Researcher: The target is the inhibitor of vertebrate lysozyme from Pseudomonas mangrovi: MIAAWLAIASSAVSAAEAVDLRTLLANEEFRRSWQQLMQAEERLPEWIINLDGQSFPMQALEADGKRYLFGKLCEPERCSGERLFVLVDWDKDQAHALYVRLPEAMPADRAPSRYATLRWLGEPDALLQQVLQEQLAQEADWY

The starting binder is a nanobody, numbered sequentially along its chain: QVQLVESGGGLVQPGRSLRLSCAASGYTISGNPMAWYRQAPGKQRELVASIFSRDWTAYADSVKGRFTISRDNGKNTVYLQMNSLKPEDTAVYYCNVVVENYWGQGTQVTVSS

Here is the predicted structure of the unmutated complex.
Amino acid sequence: MIAAWLAIASSAVSAAEAVDLRTLLANEEFRRSWQQLMQAEERLPEWIINLDGQSFPMQALEADGKRYLFGKLCEPERCSGERLFVLVDWDKDQAHALYVRLPEAMPADRAPSRYATLRWLGEPDALLQQVLQEQLAQEADWY
Amino acid sequence: QVQLVESGGGLVQPGRSLRLSCAASGYTISGNPMAWYRQAPGKQRELVASIFSRDWTAYADSVKGRFTISRDNGKNTVYLQMNSLKPEDTAVYYCNVVVENYWGQGTQVTVSS
């Protein structure tokens, strides 16, 4: 069981250089919204449900005159293999996400875009899907 | 040019209170996420409190119920009210603009009997 490891990771995470997606779970409104979204989904890994994967600093994004907080996470031990891209409304507790999975064995040609499974969370509309795909396209070696 | 200037630190006895201030210039804090971090000697910097666009807040477990982050948009200043201070709260406290990653120079807080 990893309970003792989680306590140690909590100290290391609290020393992070920037606010990340996990920070938002400390807010009750966001936590409830995220939990409801997770309950509507099947077979999500624990690091997505708890937002405790390998984290990255949050960014601000604008699209169509609206602002969003953008965050990234990846699977703790296989960061290139599973990634989560999340948009959170700047003034609301709603989240929309893109969950990206690569197969464990990839062809040597290194074109993840041909092999990735994309899973939309939180029913992003066409604009938000485009925003999230643009962020995914910025990942190294994606095409 | 963005500047964040922390003030209000000092030496206090356990159980006492302090209020830290972070005055911003060159950056409007209204509607933007702001945070307080702290770094104790020999330890990594850790997140203490965050305040977001609608003034909702998040706190580290170690300070919940004792610390309160707030802001005065008219003065372009972020505050950290620290009550019931403990020796383990001893650290340099830093103000941070979350999404732009700007930092102040810090203010020392020492809690000792």
């Amino acid at each position: 069981m990893i309970a003792a490891w989680l306590a140690i990771a909590s100290s290391a995470v609290s020393a992070a250089e920037a606010v990340d997606l996990r920070t938002l779970l400390a807010n009750e409104e966001f936590r409830r919204s995220w939990q409801q979204l997770m309950q509507a989904e099947e077979r999500l890994p624990e690091w997505i449900i708890n937002l405790d994967g390998q984290s990255f600093p949050m960014q601000a994004l604008e699209a169509d005159g609206k602002r969003y907080l953008f965050g990234k996470l990846c699977e703790p031990e296989r960061c290139s293999g599973e990634r989560l891209f999340v948009l959170v409304d700047w003034d609301k507790d709603q989240a929309h996400a893109l969950y990206v999975r690569l197969p464990e064995a990839m062809p040597a040609d290194r074109a993840p875009s041909r092999y990735a499974t994309l899973r939309w969370l939180g029913e992003p509309d066409a604009l938000l899907q485009q925003v999230l795909q643009e962020q995914l396209a910025q990942e190294a070696d994606w095409y | 040019q963005v500047q964040l200037v922390e003030s209000g630190g000092g030496l206090v006895q356990p159980g006492r209170s302090l209020r830290l201030s972070c005055a911003a210039s060159g950056y409007t804090i209204s509607g933007n996420p702001m945070a307080w971090y702290r770094q104790a000697p020999g330890k990594q910097r850790e997140l203490v409190a965050s305040i977001f666009s609608r003034d909702w807040t998040a706190y580290a477990d170690s300070v919940k119920g004792r610390f309160t982050i707030s802001r005065d948009n008219g003065k372009n200043t972020v505050y950290l009210q620290m009550n019931s201070l403990k020796p383990e709260d001893t650290a340099v406290y830093y103000c941070n603009v979350v999404v732009e990653n700007y930092w102040g120079q810090g203010t020392q807080v020492t809690v000792s009997s």

Modeller: All structures and effects here are computed predictions, with no laboratory measurement behind them.

Researcher: The first trial makes S50Q and S53L in the binder's CDR2. Ser50 grazes the target's Val19 and Thr23, while Ser53 lies against its Trp90 and hydrogen-bonds to that residue's backbone. What happens?

Modeller: Predicted affinity falls sharply, with no reliable binding pose. Leucine cannot make a side-chain hydrogen bond, and glutamine may crowd position 50, but either edit could be responsible.

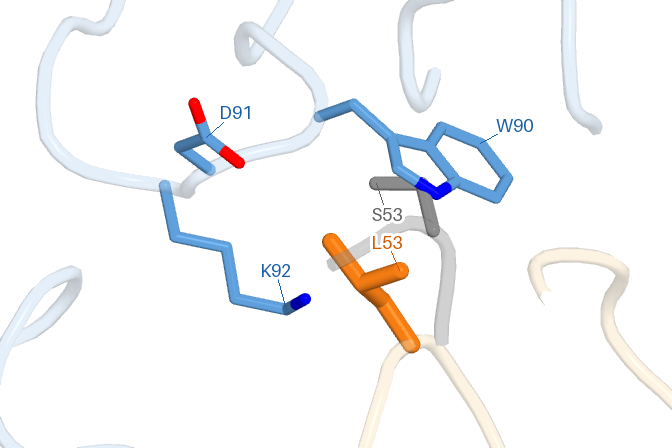
S53L near the target's Trp90, Asp91 and Lys92, with the old side chain gray, the new one orange and target residues blue. Throughout, dashed lines are the polar contacts of just the one model drawn; the description keeps to bonds found in a majority of the models.

Researcher: What about R54Q with A58P, also in CDR2? Arg54 forms a salt bridge with the target's Glu29, bonds to Asp91's backbone and touches Lys92. Ala58 brushes its Thr23 and Ala26.

Modeller: The pair is predicted to be strongly deleterious, leaving the binder's placement uncertain. Losing a positive charge beside acidic residues could hurt, as could proline's constraint on the backbone.

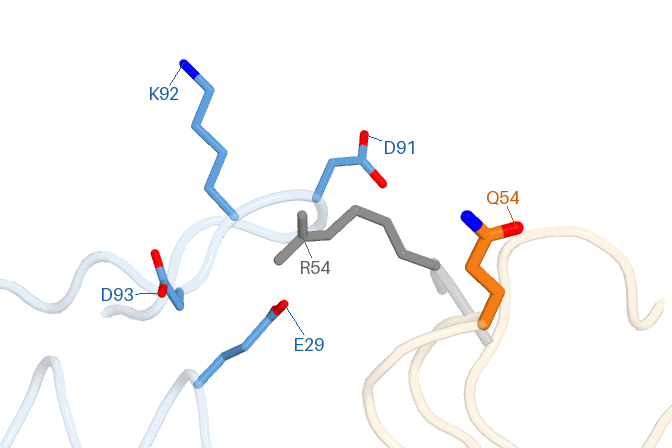
R54Q overlaid on the earlier pose, with the target's Glu29, Asp91, Lys92 and Asp93.

Researcher: Next come N32S in CDR1 and S53Q. Asn32 hydrogen-bonds to the target's Arg67, and Ser53 to its Trp90 backbone.

Modeller: Predicted affinity rises greatly, and this becomes the template, the running best that receives further edits. Gln53 keeps the backbone bond and now reaches the target's Leu69, while Ser32 only skims Arg67 and Trp90. Glutamine may help by combining reach with a polar tip, though the edits share the credit.

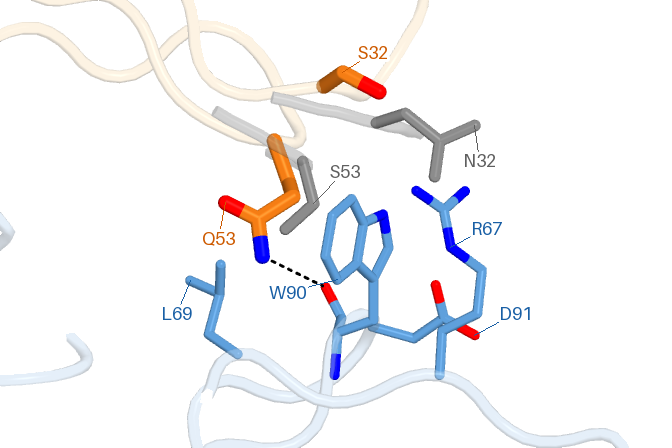
S53Q and N32S with the target's Arg67, Leu69, Trp90 and Asp91.

Researcher: And W56I alone? This CDR2 tryptophan rests against the target's Leu24, Ala26 and Asn27.

Modeller: That is predicted to be highly deleterious, and no dependable complex emerges. Isoleucine is hydrophobic too, but probably cannot cover the same surface as the broad indole ring.

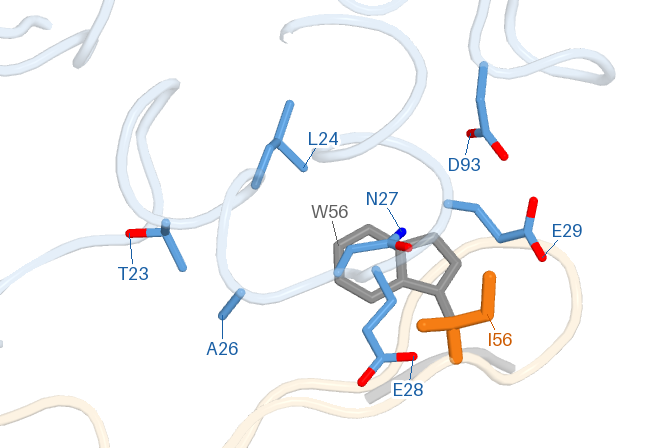
W56I beside target residues including Leu24, Ala26 and Asn27.

Researcher: G31N adds a side chain in CDR1, where Gly31 hydrogen-bonds through its backbone to the target's Trp90.

Modeller: It is predicted to be beneficial and joins the template. Asn31 keeps the same bond, while the binder's Leu47 loses a backbone bond to the target's Glu17. The contacts do not explain the gain.

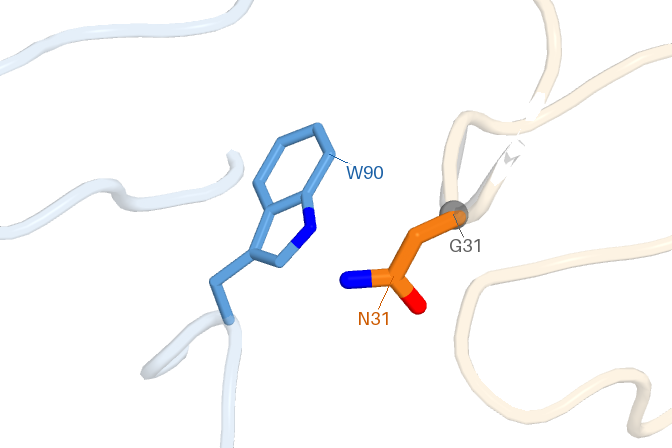
G31N next to the target's Trp90.

Researcher: How do F52L and T57R fare in CDR2? Phe52 sits against the target's Val19, Thr23 and Leu24; Thr57 has no consistent partner.

Modeller: Predicted affinity falls. Leu52 retains only Leu24, Arg57 just grazes Ala26, and the binder's Gln53 loses its bond to Trp90. Leucine may underfill this hydrophobic patch, although the arginine could contribute to the loss.

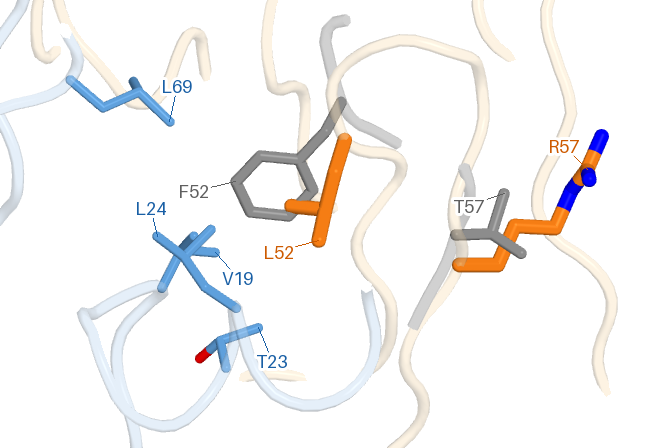
F52L and T57R, with the target's Val19, Thr23, Leu24 and Leu69.

Researcher: Take P33L with S50H. Pro33 in CDR1 leans on the target's Trp90, and Ser50 lightly meets its Val19 and Thr23.

Modeller: The drop in predicted affinity is large, with no trustworthy pose. Both edits add bulk, perhaps more than fits, and proline may also be needed to shape the loop.

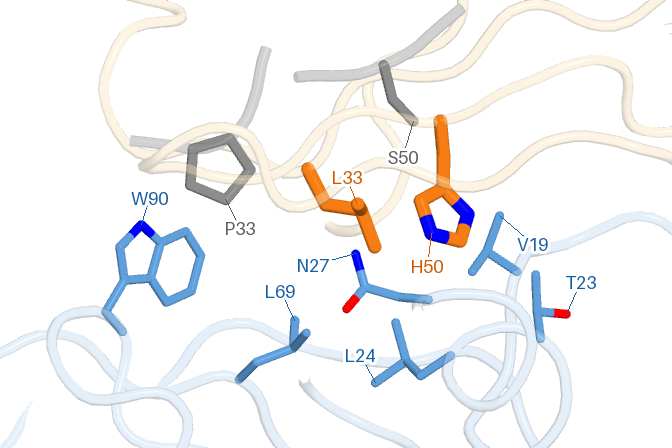
P33L and S50H among target residues including Val19, Thr23 and Trp90.

Researcher: Now S50E with V99L. Ser50 still brushes the target's Val19 and Thr23, and Val99 in CDR3 contacts its Gln59 and Ala60.

Modeller: Together they are predicted to be severely deleterious, and the binder finds no settled position. A carboxylate near the nonpolar Val19 could be costly, but this trial cannot separate the edits.

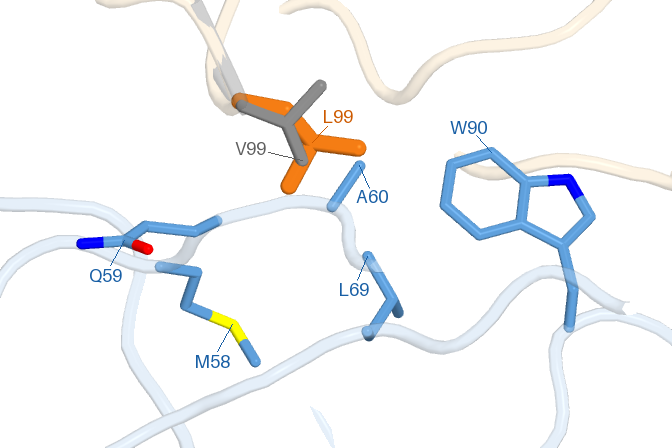
V99L overlaid on the earlier pose, with the target's Met58, Gln59, Ala60, Leu69 and Trp90.

Researcher: What of S32Q and R54M? Ser32 skims the target's Trp90. Arg54 now bonds to the backbones of Trp90 and Asp91 and forms a salt bridge with Asp93.

Modeller: Predicted affinity falls steeply, and the docking is unreliable. Methionine offers length without arginine's charge or hydrogen-bond donors, probably a poor match for this acidic loop. Gln32 may also play a part.

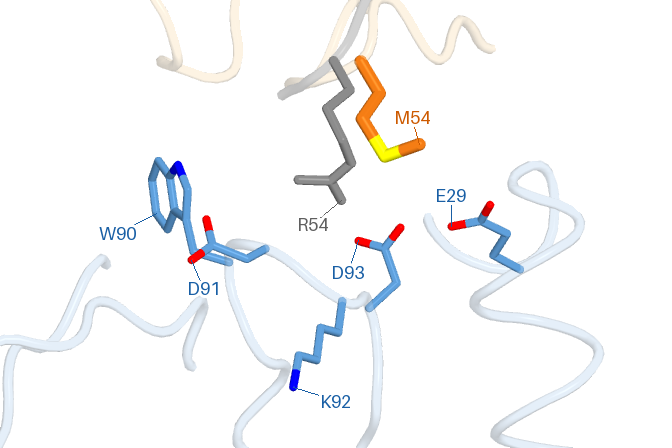
R54M overlaid on the earlier pose, with the target's Glu29 and Trp90 through Asp93.

Researcher: V98M changes a CDR3 valine that touches the target's Val19.

Modeller: This edit alone is predicted to be strongly deleterious, yielding no credible pose. The spot may need a compact, branched side chain, with little room for methionine's length.

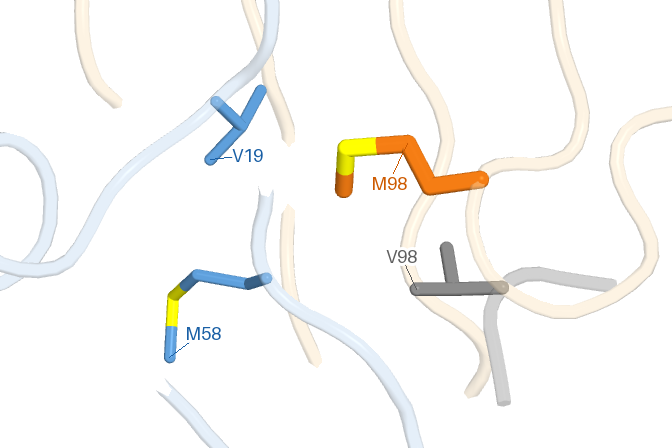
V98M near the target's Val19 and Met58.

Researcher: Suppose A58V accompanies V99L. Ala58 only grazes the target's Thr23 and Ala26, and Val99 meets its Gln59 and Ala60.

Modeller: Predicted affinity rises, and both edits enter the template. Val58 nestles against Thr23, Ala26 and Asn27, while Leu99 extends to Met58, Leu69 and Trp90 on the target. Better filling of nonpolar space seems to outweigh some lost hydrogen bonds. Neither edit is isolated, but Leu99 is tolerated here, which points to S50E as the problem in their earlier pairing.

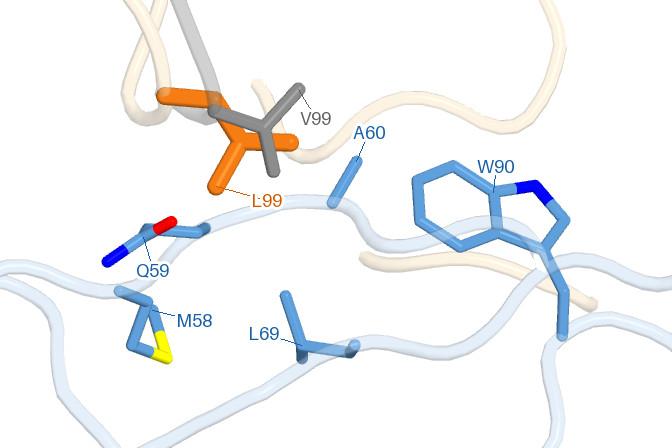
V99L with the target's Met58, Gln59, Ala60, Leu69 and Trp90.

Researcher: Then F52Y with Q53S? Phe52 now covers the target's Val19, Thr23, Leu24 and Leu69. Gln53 touches Leu69 and Trp90 and bonds to Asp89's backbone.

Modeller: They are predicted to be heavily deleterious. Tyr52 loses Thr23; Ser53 bonds to Trp90 and Asp91 but gives up Leu69; and the binder's Asn31 leaves Trp90. A hydroxyl in a hydrophobic patch, the shorter reach at 53, or both may be to blame.

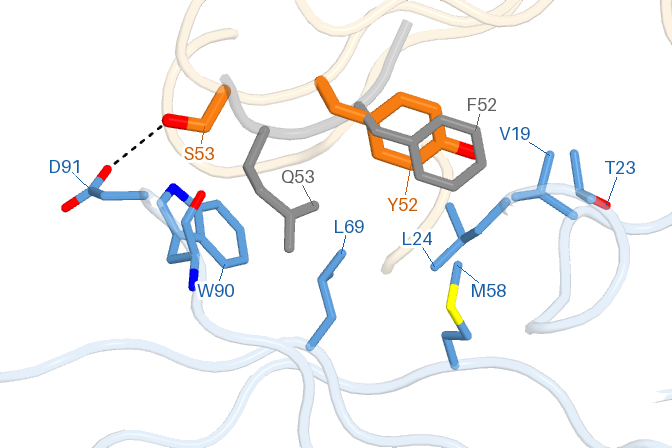
F52Y and Q53S with target residues including Val19, Leu24, Leu69 and Trp90.

Researcher: What does V58W do? Val58 lies against the target's Thr23, Ala26 and Asn27.

Modeller: Predicted affinity falls. Trp58 keeps Thr23 and Ala26 but loses Asn27, and the pose shifts, separating the binder's Asn31 from the target's Trp90. The ring is probably too bulky to fit without moving the nanobody.

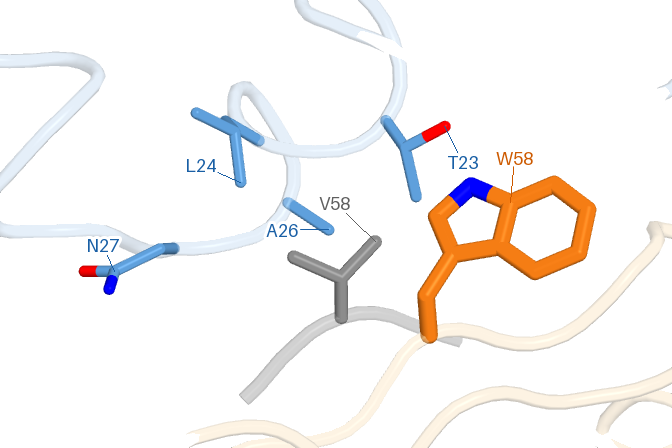
V58W beside the target's Thr23, Leu24, Ala26 and Asn27.

Researcher: Consider S50A and F52N. Ser50 now rests on the target's Val19, and Phe52 spans its Val19, Thr23, Leu24 and Leu69.

Modeller: A large fall in predicted affinity follows, without a well-defined complex. Asparagine is likely too small and polar for the surface phenylalanine covers, though losing Ser50's hydroxyl could matter too.

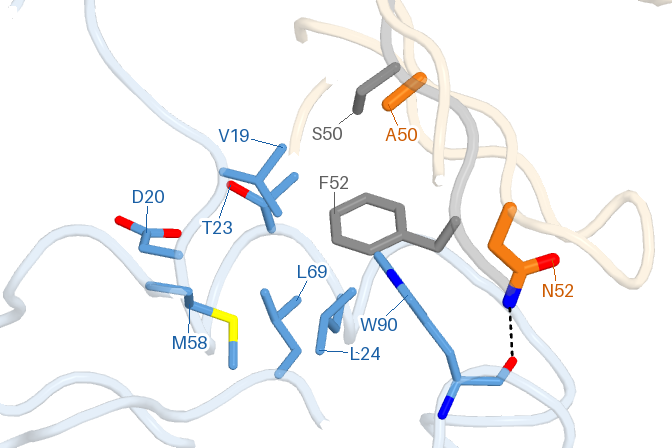
F52N and S50A with target residues including Val19, Thr23, Leu24 and Leu69.

Researcher: And W56N? In this template, Trp56 contacts the target's Leu24, Asn27, Phe30, Val88 and Asp93, and hydrogen-bonds to Glu29.

Modeller: It is predicted to be very deleterious. Asn56 bonds to Asn27 and Asp93, and the binder's Arg54 gains salt bridges, but position 56 no longer reaches Leu24, Phe30 or Val88. Taken with the isoleucine result, this suggests that a large ring matters more here than added polar bonds.

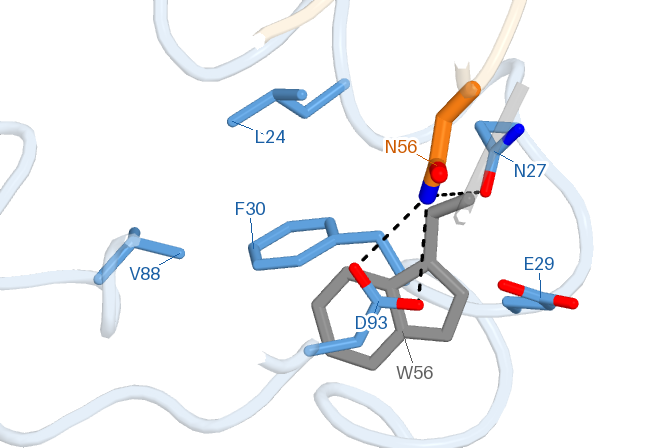
W56N with the target's Leu24, Asn27, Glu29, Phe30, Val88 and Asp93.

Researcher: How about N31S with Q53N? Asn31 touches the target's Trp90 and bonds to it through the backbone. Gln53 meets Leu69 and Trp90 and bonds to Asp89's backbone.

Modeller: The pair is predicted to be neutral, so the template stands. Ser31's backbone bonds to the target's Arg67 instead. Asn53 bonds to the backbones of Asp89 and Trp90, and the binder's Pro33 takes over the Leu69 contact. These exchanges may roughly cancel.

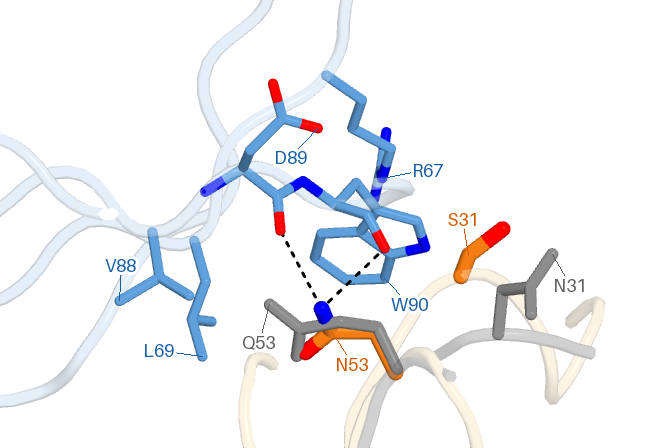
Q53N and N31S with the target's Arg67, Leu69, Val88, Asp89 and Trp90.

Researcher: Next are F52I and L99Y. Phe52 covers the target's patch around Val19 and Leu24, while Leu99 fits among its Met58, Gln59, Ala60, Leu69 and Trp90.

Modeller: Predicted affinity falls a long way, and the binding mode is unresolved. Isoleucine may underfill one site, or tyrosine overfill the other.

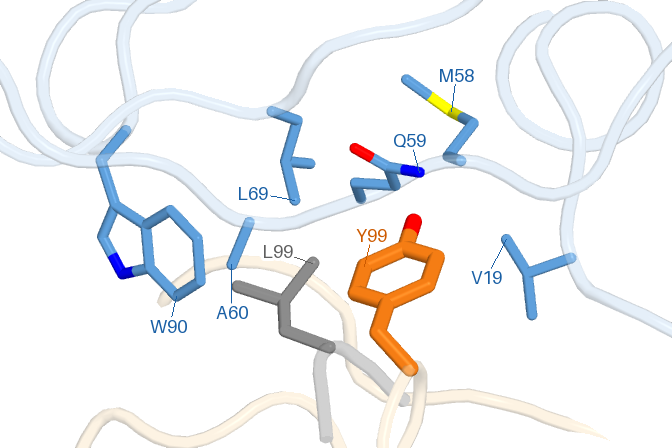
L99Y with the target's Val19, Met58, Gln59, Ala60, Leu69 and Trp90.

Researcher: What about P33Q with R54H? Pro33 lies against the target's Trp90. Arg54 runs along Trp90 through Asp93 and bonds to Asp91's backbone.

Modeller: These are predicted to be strongly deleterious, with no convincing pose. Histidine is shorter than arginine and mostly uncharged, and glutamine lacks proline's rigidity. Either change could loosen the hold on this loop.

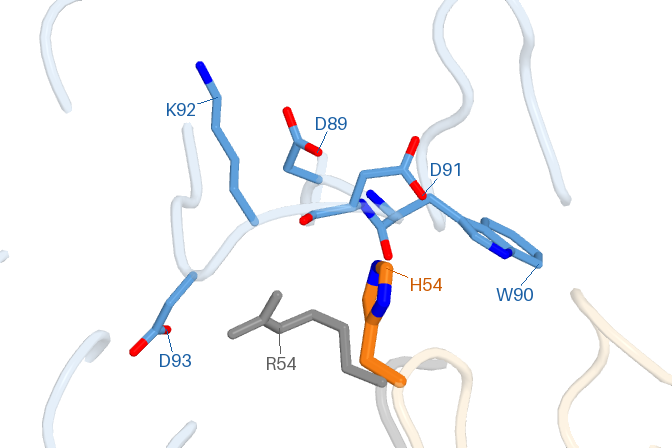
R54H overlaid on the earlier pose, with the target's Asp89 through Asp93.

Researcher: Which design is best overall?

Modeller: The template carrying G31N, N32S, S53Q, A58V and V99L. Its interface is confidently modelled, and its predicted affinity is far above that of the start: QVQLVESGGGLVQPGRSLRLSCAASGYTISNSPMAWYRQAPGKQRELVASIFQRDWTVYADSVKGRFTISRDNGKNTVYLQMNSLKPEDTAVYYCNVVLENYWGQGTQVTVSS

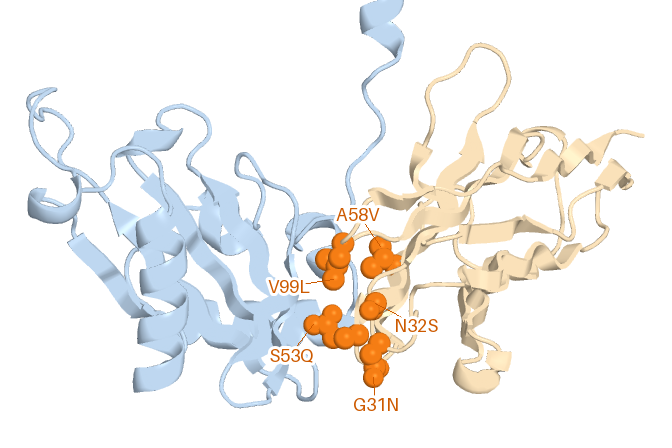
The whole final complex, with the target pale blue, the binder pale orange and side chains that differ from the start as orange spheres.

Researcher: What does this target want from a binder?

Modeller: The predictions favor close hydrophobic coverage, largely from CDR2. Tryptophan at binder position 56 spans the target's Leu24, Phe30 and Val88, and phenylalanine at 52 covers its Val19, Leu24 and Leu69. Moderate aliphatic side chains suit the neighboring sites: valine at 58 against Thr23 and Ala26, valine at 98 against Val19, and leucine at 99 between Met58 and Trp90. The binder's framework adds contacts around the target's Glu17 through Tyr37 and Leu47.

Around the target's loop from Trp90 to Asp93, they favor asparagine at binder position 31, proline at 33, an amide at 53 that can bond to the backbone, and a long, positive arginine at 54. They also favor small serines at 32 and 50.

The clearest things to avoid, each predicted to be deleterious alone, are shrinking Trp56, lengthening Val98 and putting a large ring at 58. Every replacement of the binder's Pro33, Ser50, Phe52 or Arg54 also lowers predicted affinity, but always alongside another edit, so their individual importance is less certain.